Nanobody variants against a (2Fe-2S)-binding protein

The nanobody covered a two-part surface on its target, a (2Fe-2S)-binding protein from Pseudomonadota. One part was a cysteine-containing loop, and the other a helical stretch presenting methionines, acidic residues and a tyrosine. Every structure and binding outcome described here was computed, not measured.

Target sequence: MLEGASGGGVKRLIFLSDDGEIAIDADESVSVMQAAKAHGVPGIDADCGGSMVCGTCHVYVLDDLRGTLPAPSDMEREMLEYVPDPHPEARLSCQLRVSDCADGMRFEVPHAQR

Starting nanobody: QVQLVESGGGMVQPGGSLRLSCAASGFTFIVPYSSWVRRAPGKGPEWVSTIFIRGGNTYYADSVKGRFTISRDNAKNTLYLQMNSLKPEDTALYYCARLARDPSTGRNIVHWGQGTQVTVSS

Structure prediction before any mutation:
Amino acid sequence: MLEGASGGGVKRLIFLSDDGEIAIDADESVSVMQAAKAHGVPGIDADCGGSMVCGTCHVYVLDDLRGTLPAPSDMEREMLEYVPDPHPEARLSCQLRVSDCADGMRFEVPHAQR
Amino acid sequence: QVQLVESGGGMVQPGGSLRLSCAASGFTFIVPYSSWVRRAPGKGPEWVSTIFIRGGNTYYADSVKGRFTISRDNAKNTLYLQMNSLKPEDTALYYCARLARDPSTGRNIVHWGQGTQVTVSS
């Protein structure tokens, strides 16, 4: 009997980088950036702490095939034009809520955040 | 020696107005956007508004839409935030921030000012 797991507000998120794969059990109450930082995922700098001014929290979303994540706002889209390696799949992880992610959702950590 | 200096903060009653300024010096890079961010007592940073140089687009947090207006004067290298209909919830230290590319490292760097205090109370 696993009483501590009932009503679980966690999702499994998987981060891919050159150094391999990191899976975390992310708290649904926080952003993807906050969960990644709390679990020590390397390569997500988040210099501005999620205040949407730096872009150093961007990731590539690999498998949102059926659109469970909300579309980026116009602000997020414009910010993403100025990250070092712009890409249509890029999202600011501070703007993604863990609660909106599918369980097991996969992200790629870019080589450069700046 | 990039410097951002905010000014224009102060104490004001609810319903009042303030105009914040952020004077920039030492910038030799293209600055694609500038932002205001605030930090209320006991809280983390909260984005307020951003203005982009390309297209002149402006964006606002929902909590300030219709009350605050971001603008810039490129000739004076100054960013502004006009704050109207101020509420006690707007009490915070307000920072300006600008993105710049450091030519020595090739990295984007966000530069922050030291902040100006806005206090809204009766």

The starting design served as the first baseline, and a variant replaced the baseline only if it ranked higher. Target residues are identified as such; all others belong to the nanobody.

Round 1. N108E/V110M changed CDR3, where N108 hydrogen-bonded to the backbone of target Y82 and V110 rested on target V53 and C54. Predicted binding was essentially unchanged, and the baseline stayed. E108 only grazed target Y82 and R114, while M110 kept the valine's partners. Framework W47 gained contact with target V53, perhaps offsetting the lost hydrogen bond.

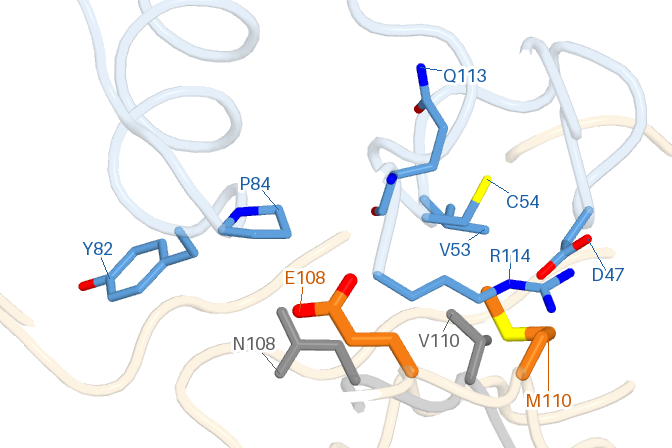
N108E/V110M near target V53, C54, Y82 and R114, with old side chains in gray, new ones in orange and target residues in blue. Dashes in these pictures mark polar contacts in a single prediction; a bond that most other predictions lack is treated as absent in the text.

Round 2. In CDR2, T50N/R54E replaced a threonine lying against target M75 and an arginine that skimmed target E78 and Y82. The pair was computed to be neutral and was not kept. N50 traded the packing for a hydrogen bond to the backbone of target M52, E54 stayed peripheral, and framework W112 lost contact with target C48.

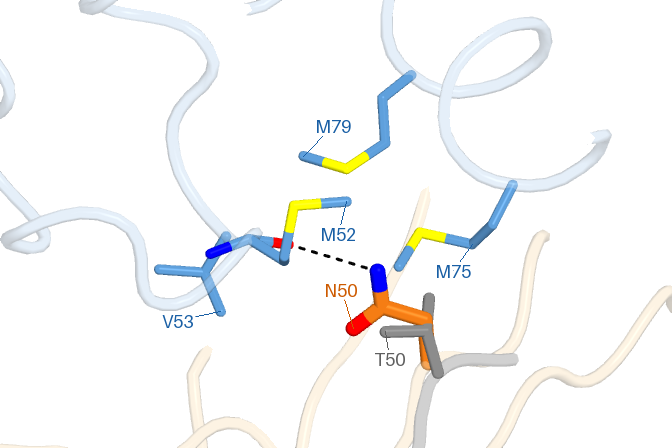
T50N with target M52, V53, M75 and M79.

Round 3. R54F changed only that arginine at the fringe of target E78 and Y82. The variant was predicted to bind about as tightly as the baseline, which remained in place. F54 settled against target Y82, but extra packing at this edge apparently counted for little.

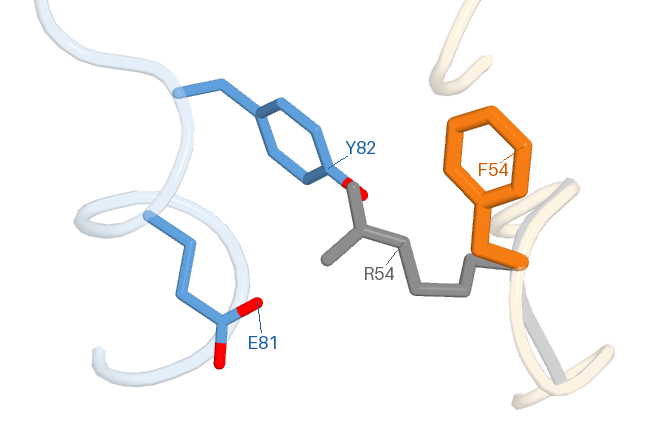
R54F beside target E81 and Y82.

Round 4. F29S/G55T altered a CDR1 residue and a CDR2 residue, neither in lasting contact with the target. The result was expected to be a stronger binder and became the baseline. T55 hydrogen-bonded to target E78, S29 remained unengaged, and N108 lost its bond to the backbone of target Y82. A hydroxyl donating to the carboxylate is a plausible explanation, although neither mutation was tested alone.

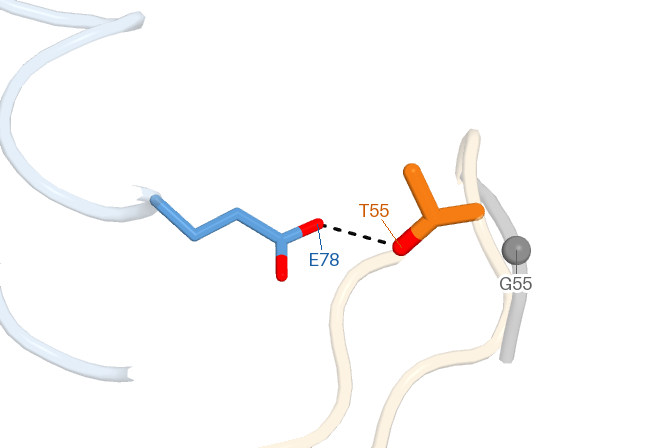
G55T with target E78.

Round 5. Y33K/P103E introduced charges into CDR1 and CDR3. Y33 had hydrogen-bonded to the backbone of target V53 and packed against target V53, M79 and Y82; P103 had no regular partner. This variant was predicted to bind far more weakly and was dropped. It could not be placed reliably on the target, so its contacts were unknown. Burying lysine among nonpolar groups may have been costly, as may removing a proline that shaped CDR3.

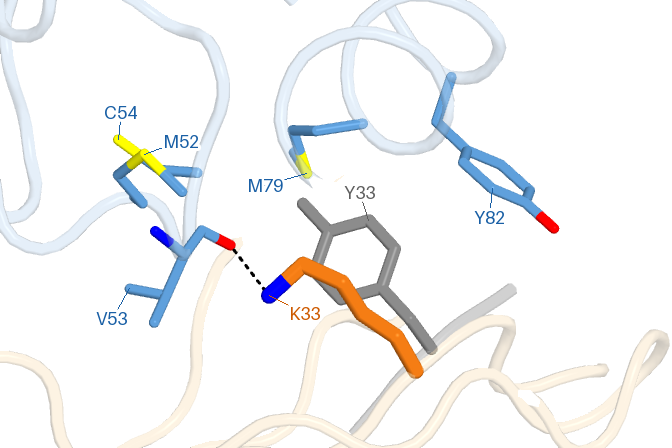
Y33K with target V53, M79 and Y82.

Round 6. F52V/Y59R replaced two CDR2 aromatics. F52 sat among target M75, E78, M79 and Y82, while Y59 lay on target D74 and M75 and hydrogen-bonded to target E78. The combination was computed to be highly unfavorable and was discarded. No dependable binding arrangement emerged. Removing both rings probably stripped away much of the packing against the helix.

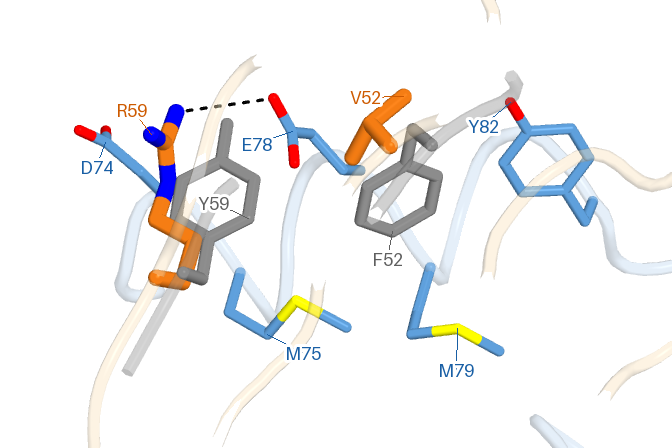
F52V/Y59R with target D74, M75, E78, M79 and Y82.

Round 7. T50R put a long, charged side chain where threonine met target M75. The variant was expected to be a weaker binder, so T50 stayed. R50 hydrogen-bonded to the backbone of target M52 and contacted target M52, M75 and M79, while S35 lost target V53. Asparagine had been tolerated here in round 2, suggesting that arginine's bulk or charge was a poor match for the methionines.

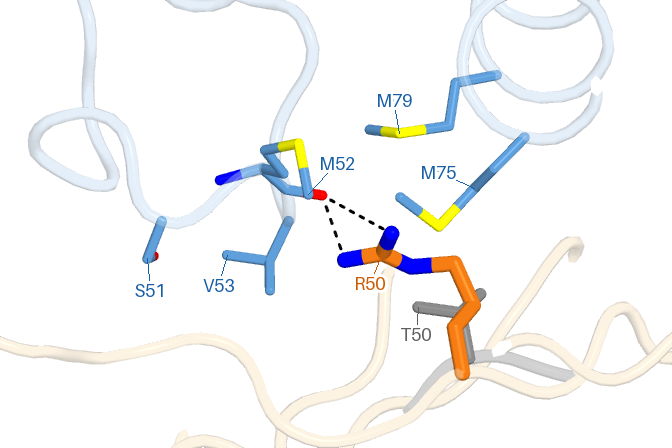
T50R among target M52, V53, M75 and M79.

Round 8. S35N/T58I changed a CDR1 serine touching target V53 and a CDR2 threonine with no persistent target contact. Together they were computed to be favorable, and both entered the baseline. N35 still touched target V53, I58 found no partner, and V110 lost contact with target V53. These contacts did not explain the gain.

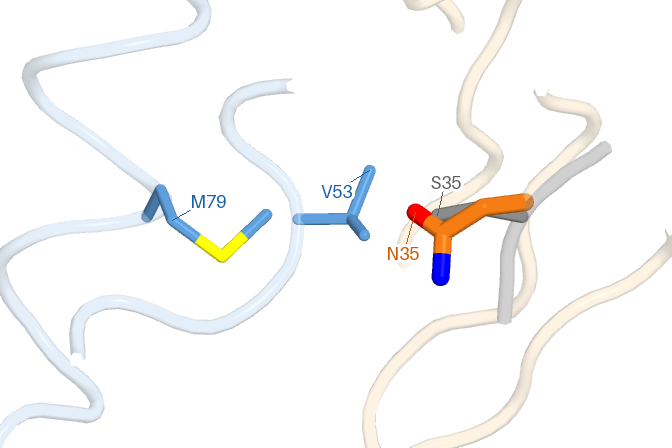
S35N near target V53 and M79.

Round 9. Y59N shortened the residue that covered target D74 and M75 and hydrogen-bonded to target E78. The nanobody was predicted to bind more weakly, and Y59 was retained. N59 reached only target M75, so a small polar side chain probably covered too little of the helix.

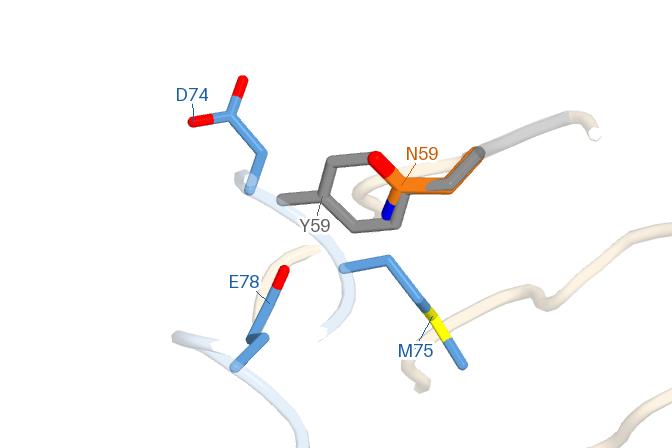
Y59N with target D74, M75 and E78.

Round 10. L99F enlarged a CDR3 residue that had no consistent contact with the target. This design was predicted to bind more tightly and became the baseline. F99 met target C54, T56 and R114, probably filling space that leucine could not. Backbone hydrogen bonds also formed from N108 to target R114 and from V110 to target D47. Y59 gained packing against target E78, while W112 lost target V53.

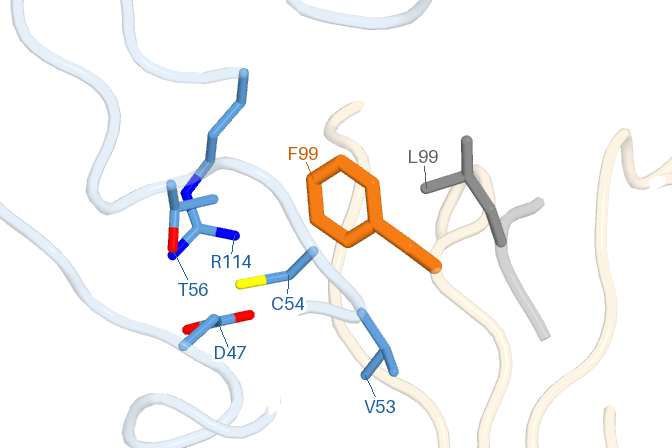
L99F with target D47, C54, T56 and R114.

Round 11. F52I/I109Y replaced the ring lying among target M75, E78, M79 and Y82, along with a CDR3 isoleucine that brushed target D47 and R114. A much weaker binder was expected, and the baseline held. I52 touched only target E78, and Y109 had no stable partner. T55 lost its bond to target E78, and F99 lost target C54 and T56. The missing ring seemed the likelier cause, though I109Y may have contributed.

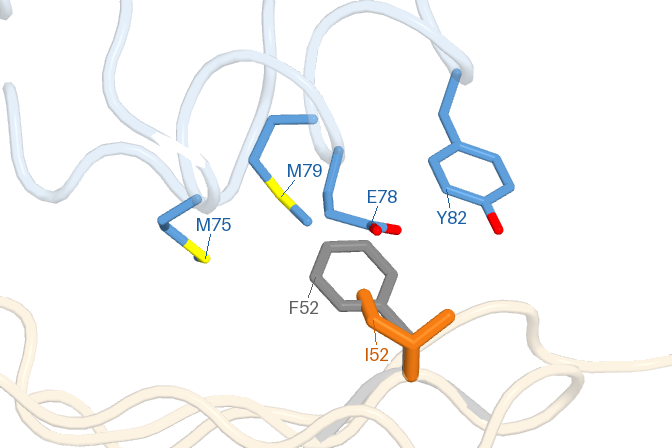
F52I with target M75, E78, M79 and Y82.

Round 12. Y59L/R107N changed the tyrosine that lay along target D74, M75 and E78, hydrogen-bonding to the last, and a CDR3 arginine close to the like-charged target R114. Predicted binding held level, and neither mutation was adopted. L59 kept target D74 and M75, and N107 barely reached target R114. The bonds from T55 to target E78 and V110 to target D47 disappeared. Leucine may have preserved enough packing, or reduced repulsion may have balanced the losses.

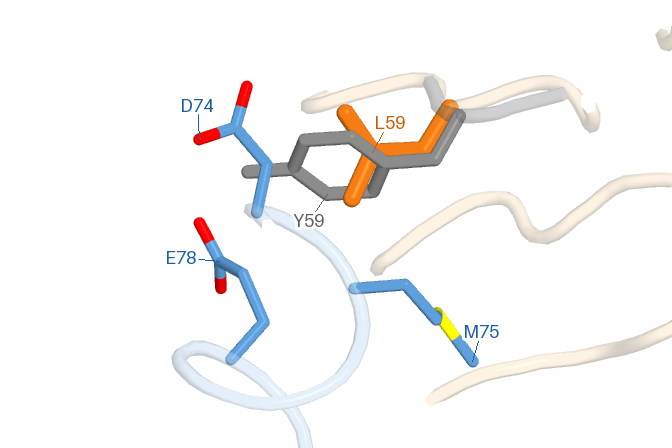
Y59L with target D74, M75 and E78.

Round 13. P32L replaced the CDR1 proline resting against target Y82. It was computed to be unfavorable and was set aside. L32 kept that contact, F99 and N108 also engaged target Y82, and W112 regained target V53. However, Y59 lost packing with target E78, F99 lost target T56, and N108 lost its backbone bond to target R114. The larger side chain may have shifted the fit, but the mixed changes gave no clear cause.

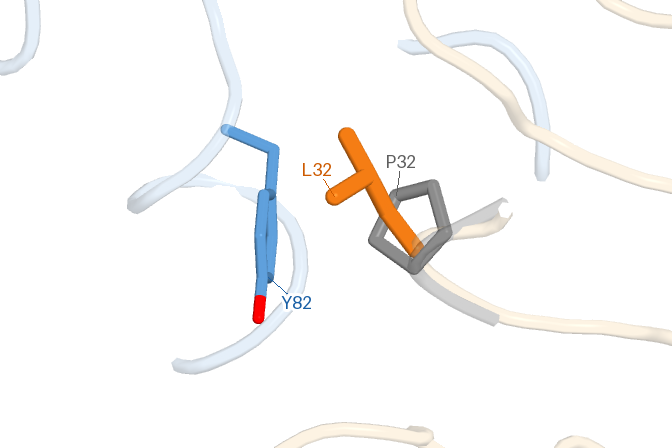
P32L beside target Y82.

Round 14. Y33S removed the ring from a residue that contacted target M79 and Y82 and hydrogen-bonded to the backbone of target V53. The variant was expected to bind about equally well, leaving the baseline unchanged. S33 made no lasting contact, but F99 now reached target M79 and Y82, which probably compensated. R107 gained packing with target R114, while P45, Y59 and F99 lost packing with target S51, E78 and T56, respectively.

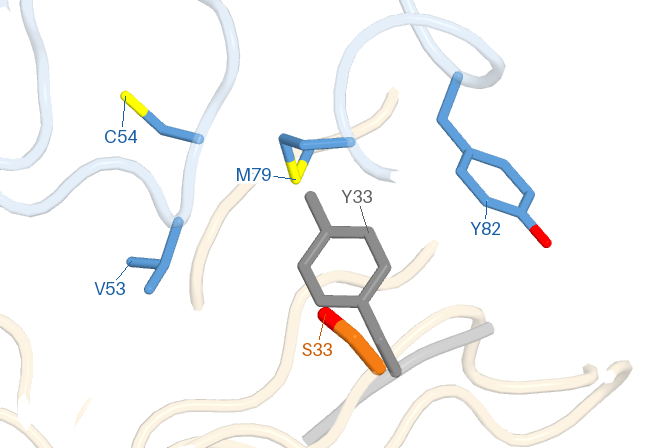
Y33S with target V53, C54, M79 and Y82.

Round 15. N35W/F52H altered the asparagine next to target V53 and the phenylalanine against target M75, E78, M79 and Y82. The design was predicted to bind much more weakly and went no further. Its position on the target was too uncertain to assign contacts. Tryptophan may have crowded the target loop, histidine may have been too polar for the methionines, or both.

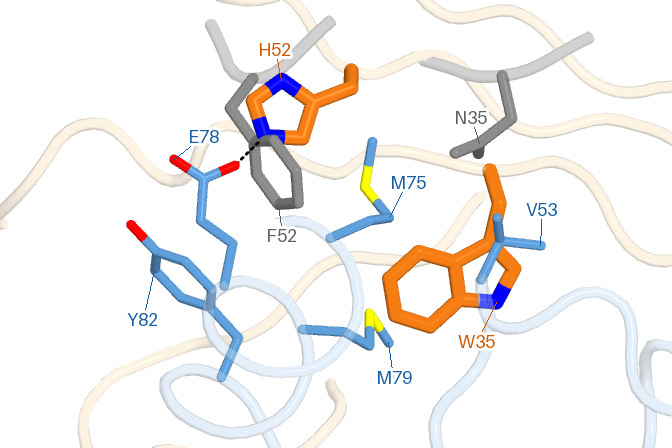
N35W/F52H with target V53, M75, E78, M79 and Y82.

Round 16. P32T/Y33M changed neighbors in CDR1. Both had touched target Y82, and Y33 also met target M79 and hydrogen-bonded to the backbone of target V53. The pair was computed to be favorable and was carried forward. T32 stayed against target Y82, and M33 nestled among target V53, M75 and M79. F99 exchanged target T56 for target M79 and Y82, N108 bonded to the backbone of target Y82 instead of target R114, and P45 lost target S51. Flexible methionine may have suited this nonpolar patch while leaving room for F99, but its effect was not separated from that of P32T.

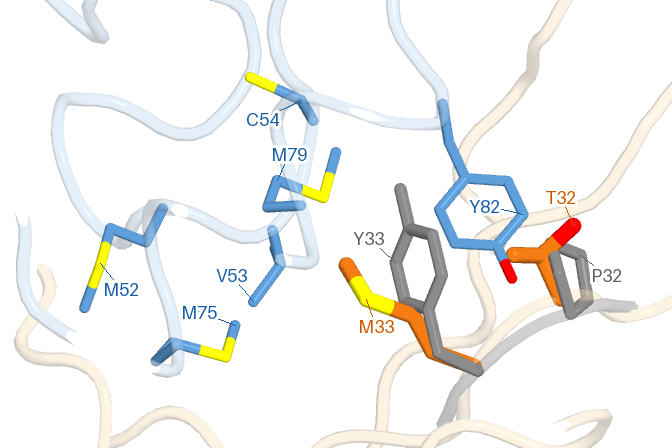
P32T/Y33M with target V53, M75, M79 and Y82.

The round 16 design ranked best overall and was predicted to bind far more tightly than the start, with a confidently modelled interface. It carried F29S/P32T/Y33M/S35N/G55T/T58I/L99F.

Final nanobody: QVQLVESGGGMVQPGGSLRLSCAASGFTSIVTMSNWVRRAPGKGPEWVSTIFIRTGNIYYADSVKGRFTISRDNAKNTLYLQMNSLKPEDTALYYCARFARDPSTGRNIVHWGQGTQVTVSS

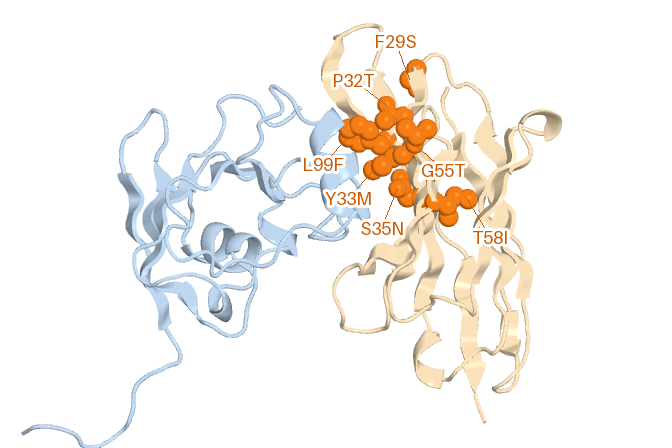
The final complex, with the target in pale blue, the nanobody in pale orange and side chains that differ from the start as orange spheres.

The predictions favored nonpolar coverage of target V53, C54, M75, M79 and Y82, supplied largely by the rings of F52 and F99 and by M33. Of the retained mutations, only L99F was shown to help on its own. With F99 present, position 33 did not need a ring, and it fared best as methionine alongside T32. Framework V37, P45, W47 and W112 covered the target loop, helped by the modestly sized N35. On the helix, the favored arrangement surrounded target E78 with hydrogen-bond donors from T55, N57 and Y59, and position 59 appeared to need enough bulk to reach target D74 as well as M75.

The predictions argued against arginine at 50, asparagine at 59 and leucine at 32, each tested alone. Lysine at 33, tryptophan at 35 and every replacement of F52 accompanied large predicted losses, though always with a second mutation. On balance, they favored keeping phenylalanine at 52, a compact residue at 50 and charged side chains away from the target's methionines.